The target is the plasmid stabilization protein from Devosia, possibly only one domain of it.

Target sequence: MRVHWTNRASLDLVRLEEFLSGKSQQVAARVVQALISAPNRLLEYPRAGERIEDTGEVELRRLFVDTYEIQYEVLPDQIRVARVFHMREER

Starting binder, an 87-residue minibinder and the first template: MSIKEKILKKIRKKLVKKFLEAIISESDEDISSDELQKLIKLLKANKAFARSLVSNDLSDEDLKILESDEAFDDFLDELDEEVKESQ

Co-folded model of the target and the binder:
Amino acid sequence: MRVHWTNRASLDLVRLEEFLSGKSQQVAARVVQALISAPNRLLEYPRAGERIEDTGEVELRRLFVDTYEIQYEVLPDQIRVARVFHMREER
Amino acid sequence: MSIKEKILKKIRKKLVKKFLEAIISESDEDISSDELQKLIKLLKANKAFARSLVSNDLSDEDLKILESDEAFDDFLDELDEEVKESQ
């Protein structure tokens, strides 16, 4: 089982890094690295996150990391990171 | 530059353009040149993350060309150059 990042989730990270680095590059680097690393724990516990309403074929869940939310899909062979949000972002 | 090096560079440029086109076309919103540059910086800093992302948009045959760390690093460097030149 592997962690896969969608193009959209990767852009979410880029935009978050840009926002944080405007305030502190050190904070931005720390937060981005924590968010990249956080889904690895889901390889052992895929359903640790809270389930989001079922959209059909794919099991969607959210994992909270500090003030950030990672939305991910549980697939047979992978954890697929779909989105990354700051807690104040509209969902 | 040798003929082999010219062929490898041409192949690398083709894969870079293919990946960039996939990223841009899959975005729900316009991606800025600055955002694209920051994405590439993030990819160069996090190789496992980068390989995962690239695997979404290139064929298995293309990925085999980038299998070695040297080839993948060259791909990322060419990607960085392409984005900077497209400003």

Every structure and every outcome below was computed; none of it was measured in an assay.

The first design carried two edits, E26->Q in helix 1 and D57->P in helix 3. In the template, both acids hydrogen-bonded to the target's N7. E26->Q with D57->P on the target: probable impairment, of plain size, so the template stayed. The model gave no trustworthy placement, so no new contacts can be read. Proline fits poorly inside a helix, which may have contributed, but the two edits were not separated.

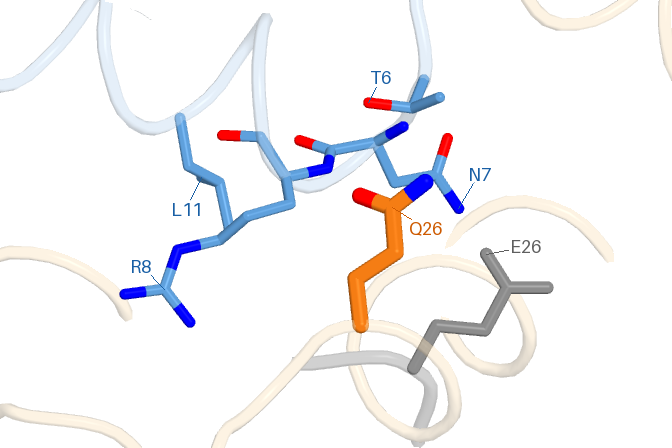
E26->Q, with the variant laid onto the earlier design's pose: old side chain gray, new one orange, and target residues T6, N7, R8 and L11 blue. Throughout, dashed lines are the polar contacts of just the one model drawn; the text counts only contacts that most of the models share.

Next came L39->D in helix 2 and N56->H in helix 3. L39 had rested against the target's V14, and the side chain of N56 had hydrogen-bonded to the backbone of the target's W5. Note: this pair is expected to weaken the complex with the target, and by a wide margin. The template was kept. The binder's position could not be predicted reliably. A likely reason is that D39 would set a charge against nonpolar V14, though the pair alone cannot prove it.

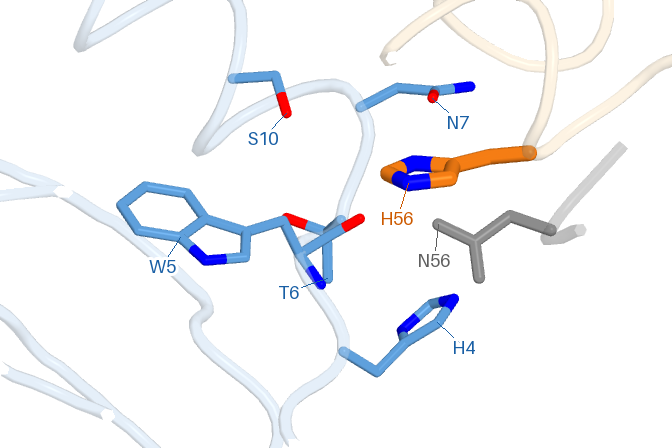
N56->H, with target residues H4, W5, T6, N7 and S10.

The following design paired E26->D in helix 1 with S55->T in helix 3. E26 hydrogen-bonded to the target's N7; S55 had no lasting contact. Note re E26->D with S55->T: predicted to leave affinity for the target about as it was, so the template stood. D26 now only grazed N7, probably because aspartate is shorter than glutamate. T55 came just within reach of the target's R2, and the binder's L42 also settled against V14.

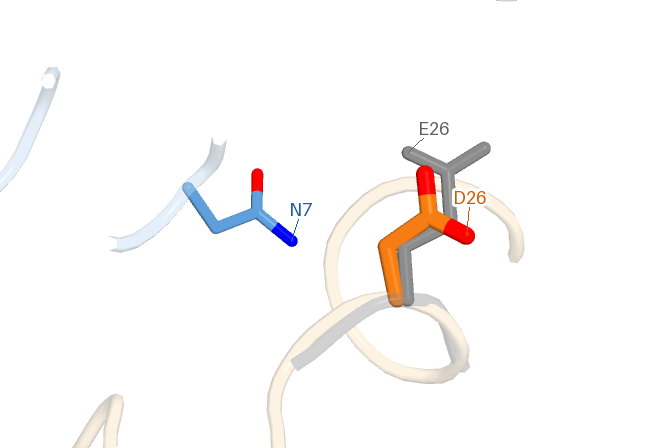
E26->D, with the old binder laid onto the new pose, and target residue N7.

Then three edits were made together: E29->D and D30->Y in the loop after helix 1, and L42->Y in helix 2. E29 had formed salt bridges with the target's R8 and R15, D30 lay at the edge of R15, and L42 packed against L13. My guess is that the trio weakens binding, a plain loss, and the template did not change. With no dependable pose, the contacts offer no explanation. The tyrosine at 42 would bring a polar hydroxyl to a nonpolar spot, but any of the three could be at fault.

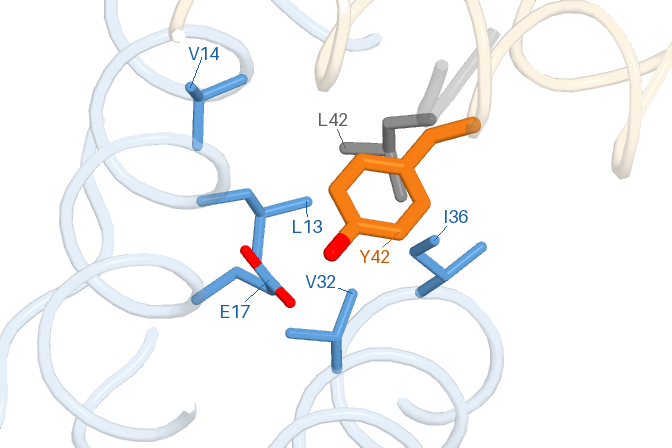
L42->Y, with target residues L13, V14, E17, V32 and I36.

Helix 3 was edited twice in the next design, S55->G and D57->F. S55 had no steady partner, while D57 hydrogen-bonded to the target's N7. For this variant, the predicted binding affinity holds roughly steady, and the template remained. F57 lay against N7 instead of hydrogen-bonding to it, but the binder's I23 and E26 both lost their contacts with that residue. The new ring contact may simply have been offset by those losses.

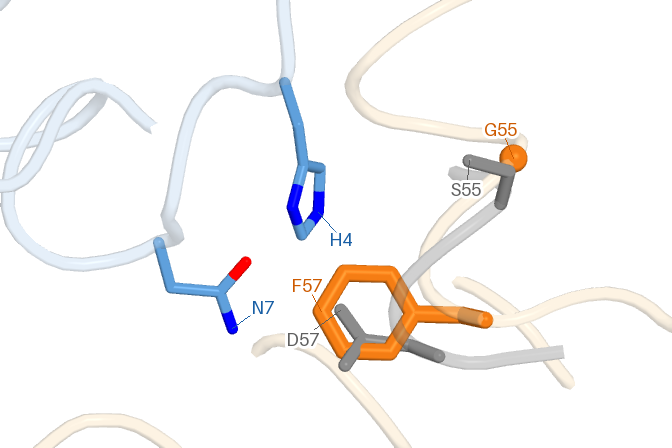
D57->F and S55->G, with target residues H4 and N7.

A single edit followed, L53->V in helix 3. L53 had packed on the target's N7 and S10. Taken alone, the L53->V variant may well bind the target much more tightly than the running best, by prediction, and it became the new template. V53 packed on W5 instead. The backbone of S52 gained a hydrogen bond with the backbone of W5, E35 reached L11 and L42 reached V14, while N46 lost its packing on I36. The smaller side chain may let helix 3 settle better against this strand.

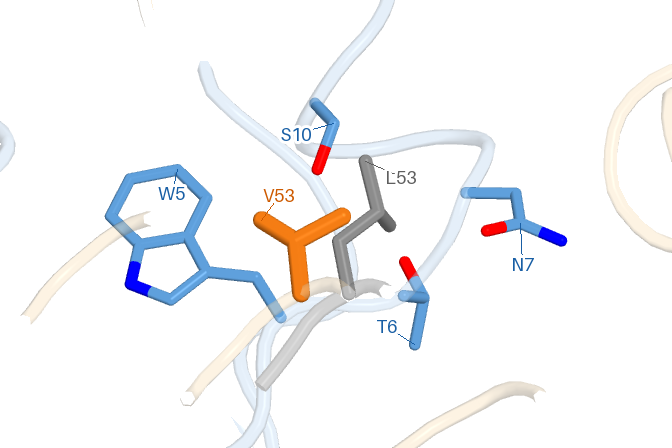
L53->V, with target residues W5, T6, N7 and S10.

From this template, N46->F was tried in the loop after helix 2. N46 had hydrogen-bonded to the target's Q33. N46->F on the target: probable impairment, and a large one; the template held. The predicted binding pose shifted, and F46 found no stable contact. Phenylalanine cannot replace asparagine's side-chain hydrogen bond, which may be part of the cause.

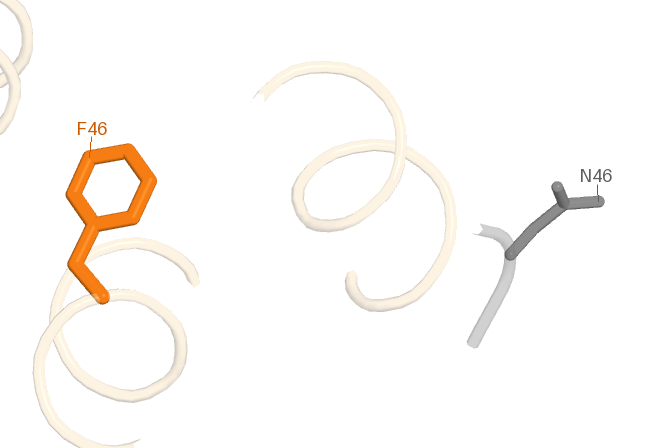
N46->F, with the old binder laid onto the new pose and no target residue close enough to be drawn.

The next design joined I31->L in the loop after helix 1 to F49->Y in helix 3. I31 packed on the target's L11; F49 packed on W5, L13 and I36. Note: the pair is expected to weaken the complex with the target severely, so the template was retained. Yet L31 still met L11, and Y49 kept all three neighbors and added a hydrogen bond to S10. E35 did lose its packing on L11. The contacts do not account for so large a drop; the cost of placing a hydroxyl in a nonpolar pocket is one possibility.

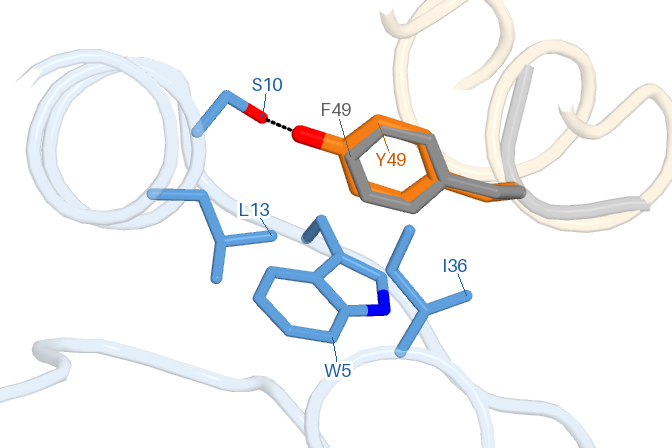
F49->Y, with target residues W5, S10, L13 and I36.

V53->F then tested a large ring at the position of the earlier valine, which packed on the target's W5. Note re V53->F: predicted to weaken affinity for the target greatly, leaving the template in place. F53 moved onto N7 and S10, the same residues the original leucine had touched. The backbone hydrogen bond between S52 and W5 disappeared, as did the one from S55 to H4. Bulk at 53 probably interferes with the way helix 3 meets the strand.

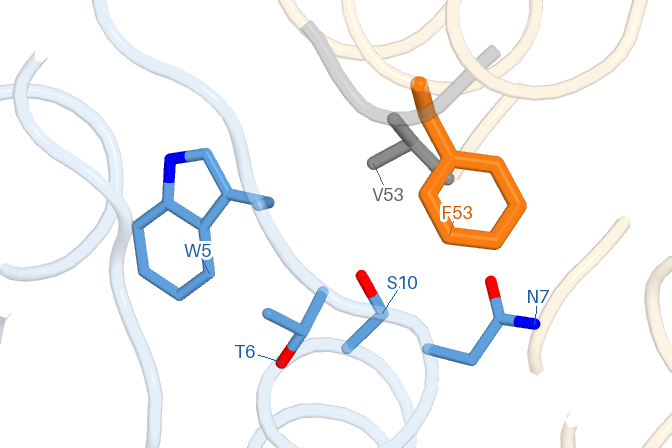
V53->F, with target residues W5, T6, N7 and S10.

In helix 1, A22->D changed a residue that only brushed the target's N7. My guess is that A22->D leaves binding more or less unchanged, and the template was not replaced. D22 touched N7 just as lightly, and the binder's L42 shifted from V14 to L13. A side chain with so little contact probably has little influence, even when it gains a charge.

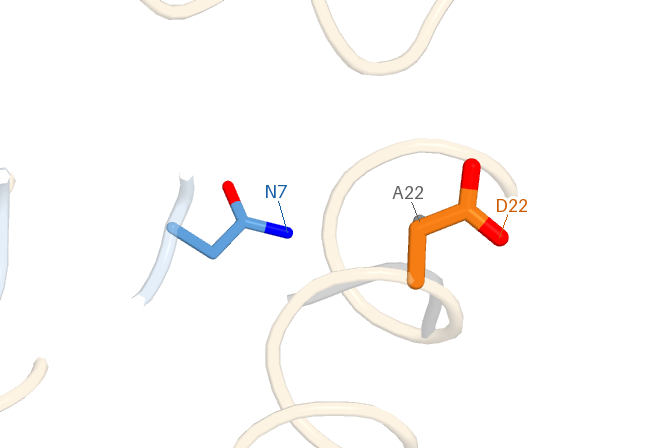
A22->D, with target residue N7.

Two neighbors in helix 2 changed next, K38->N and L39->W. K38 had a salt bridge with the target's E18, and L39 packed on V14. For this double variant, the predicted binding affinity holds about steady; the template carried on. N38 kept hold of E18 through a hydrogen bond and packing. W39 spread over N7, S10, L11 and V14 and hydrogen-bonded to S10, but I31 and E35 lost their packing on L11. The large ring may have gained its contacts at its neighbors' expense.

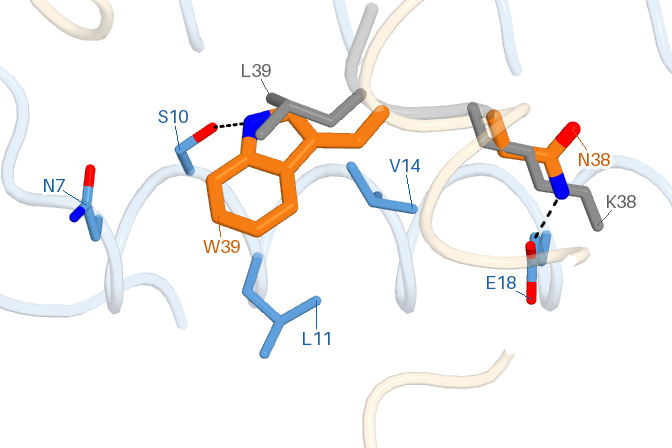
L39->W and K38->N, with target residues N7, S10, L11, V14 and E18.

K38->F in helix 2 was then combined with N46->T in the following loop. K38 paired with the target's E18, and N46 hydrogen-bonded to Q33. The K38->F and N46->T variant may well bind the target far less tightly than the running best, by prediction, so the template was unchanged. No placement was reliable enough to interpret. Phenylalanine gives up the charge that faced acidic E18, a plausible problem, but the edits cannot be told apart.

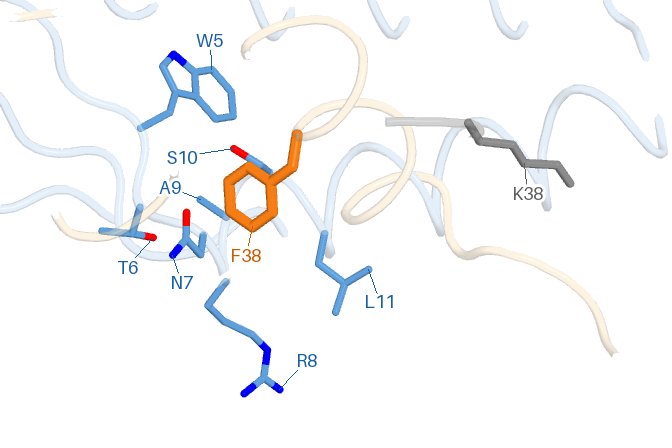
K38->F, with the variant laid onto the earlier design's pose, and target residues W5, T6, N7, R8, A9, S10 and L11.

F49->Y returned by itself. F49 still packed on the target's W5, L13 and I36. F49->Y on the target: probable impairment, again large, and the template stayed put. Y49 touched the same three residues, this time without a hydrogen bond to S10. E35 let go of L11, and the backbone link between S52 and W5 was lost. The added hydroxyl is the only chemical change, so its poor fit among nonpolar neighbors is a reasonable suspect.

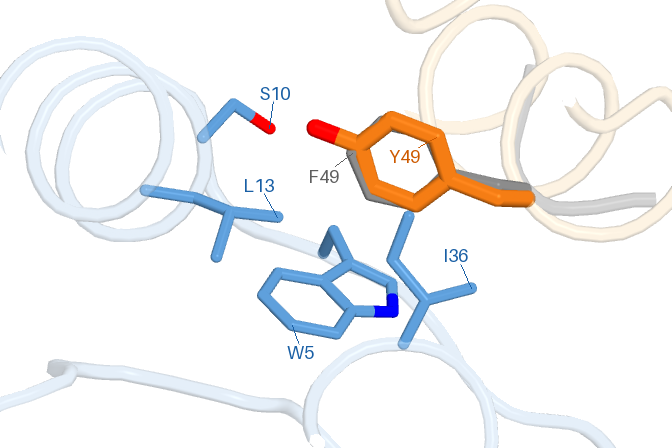
F49->Y on its own, with target residues W5, S10, L13 and I36.

Another single edit, E29->Y, replaced the loop acid that formed a salt bridge with the target's R15. Note: E29->Y is expected to weaken the complex with the target, a plain loss, so the template was kept. Y29 had no lasting contact, and E35 lost both its salt bridge with R15 and its packing on L11. A neutral ring cannot pair with arginine as an acid does, which probably explains part of the loss.

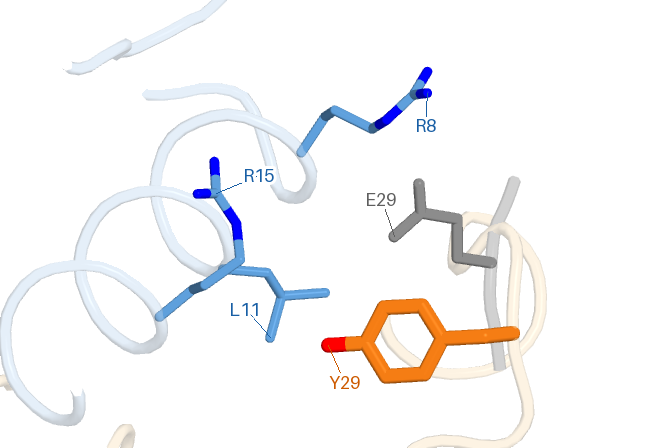
E29->Y, with target residues R8, L11 and R15.

The same position changed again in E29->H, now alongside E26->M in helix 1. E29 bridged to the target's R15, and E26 hydrogen-bonded to N7. Note re this pair: predicted to weaken affinity for the target, plainly but not drastically, and the template remained. M26 packed on N7, while H29 held nothing, and E35 again lost R15 and L11. Histidine carries no negative charge to offer an arginine. That agrees with the tyrosine result, though M26 may also have contributed.

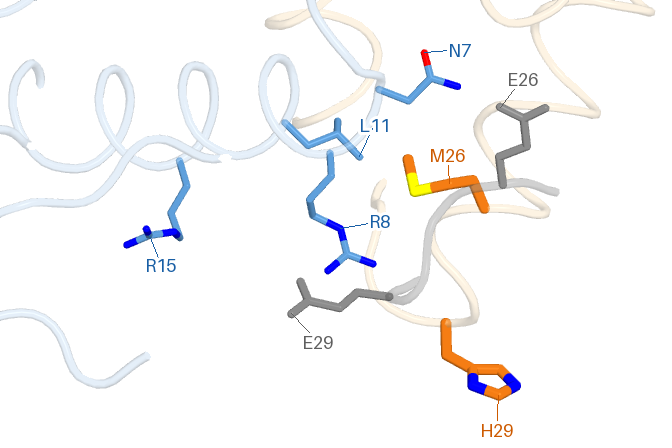
E26->M and E29->H, with target residues N7, R8, L11 and R15.

The next design made A45->R in helix 2 and N56->H in helix 3. A45 had no steady contact; N56 packed on the target's W5. My guess is that the pair strengthens binding, a plain gain, and this design became the template. R45 formed a salt bridge with E17, and H56 packed on both W5 and T6, while L42 moved from V14 to V32. Opposite charges at 45 and an aromatic ring at 56 both suit their surroundings, but their shares of the gain are unknown.

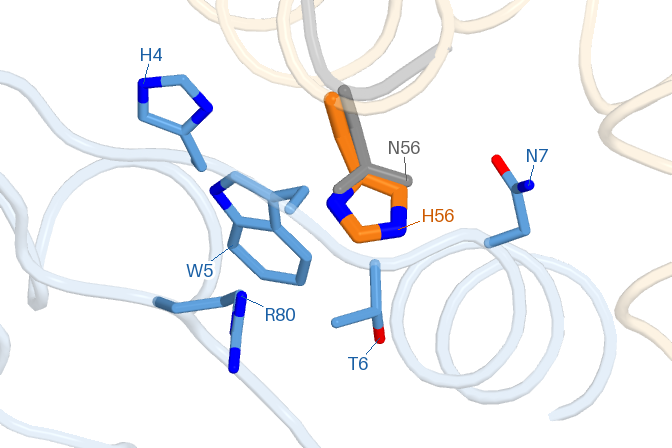
N56->H, with target residues H4, W5, T6, N7 and R80.

Three edits followed together: I23->V in helix 1, K38->Q in helix 2 and S55->A in helix 3. I23 packed on the target's N7, K38 packed on and bridged to E18, and S55 hydrogen-bonded to H4. For this variant, the predicted binding affinity improves, again plainly, and it was carried forward as the template. V23 stayed on N7, A55 packed on H4, and Q38 merely skimmed V14. N46 regained its hydrogen bond to Q33. The salt bridge to E18 was evidently dispensable in this combination, but no single edit can claim the gain.

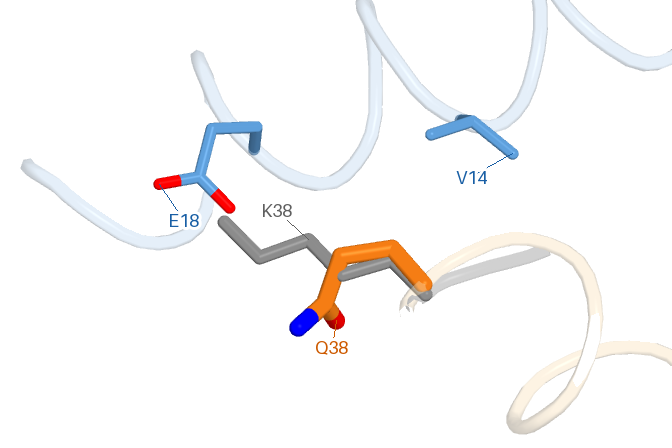
K38->Q, with target residues V14 and E18.

That design is the overall best, predicted to bind far more tightly than the starting binder. It differs from it by I23->V, K38->Q, A45->R, L53->V, S55->A and N56->H.

Final binder sequence: MSIKEKILKKIRKKLVKKFLEAVISESDEDISSDELQQLIKLLKRNKAFARSVVAHDLSDEDLKILESDEAFDDFLDELDEEVKESQ

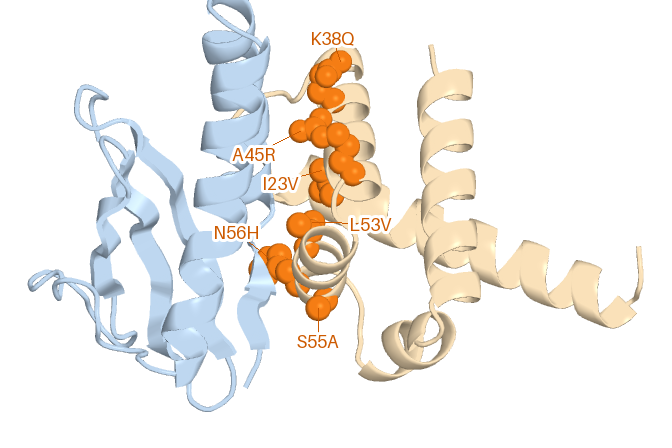
The whole final complex, with the target pale blue, the binder pale orange, and the side chains that differ from the start shown as orange spheres.

What does this target want from a binder? The predictions favor a helix 3 that fits closely against the strand around the target's W5. Position 53 should be small and nonpolar: valine outdid leucine, and phenylalanine undid the gain. Position 49 should stay phenylalanine, since tyrosine was costly both alone and in a pair. Histidine at 56 looks favorable beside W5 and T6, though it was never tested alone.

The target's R8 and R15 call for acids. E29 is the best supported, and E35 also reaches R15; D28 meets R8 but was never edited. Arginine at 45 appears to suit E17, with the same doubt as its partner at 56. Position 46 favors asparagine, which can hydrogen-bond to Q33.

Leucines at 39 and 42 supply nonpolar contact. Tryptophan at 39 was tolerated in a pair but brought no gain, while aspartate there and tyrosine at 42 appeared only in failed combinations. Positions 22 and 38 look more forgiving, although phenylalanine at 38 is suspect. Contacts with N7 from 26 and 57 can apparently be altered without much loss, but proline at 57 is best avoided.

Above all, more contacts did not guarantee a better prediction. Fit and matching chemistry seemed to matter more.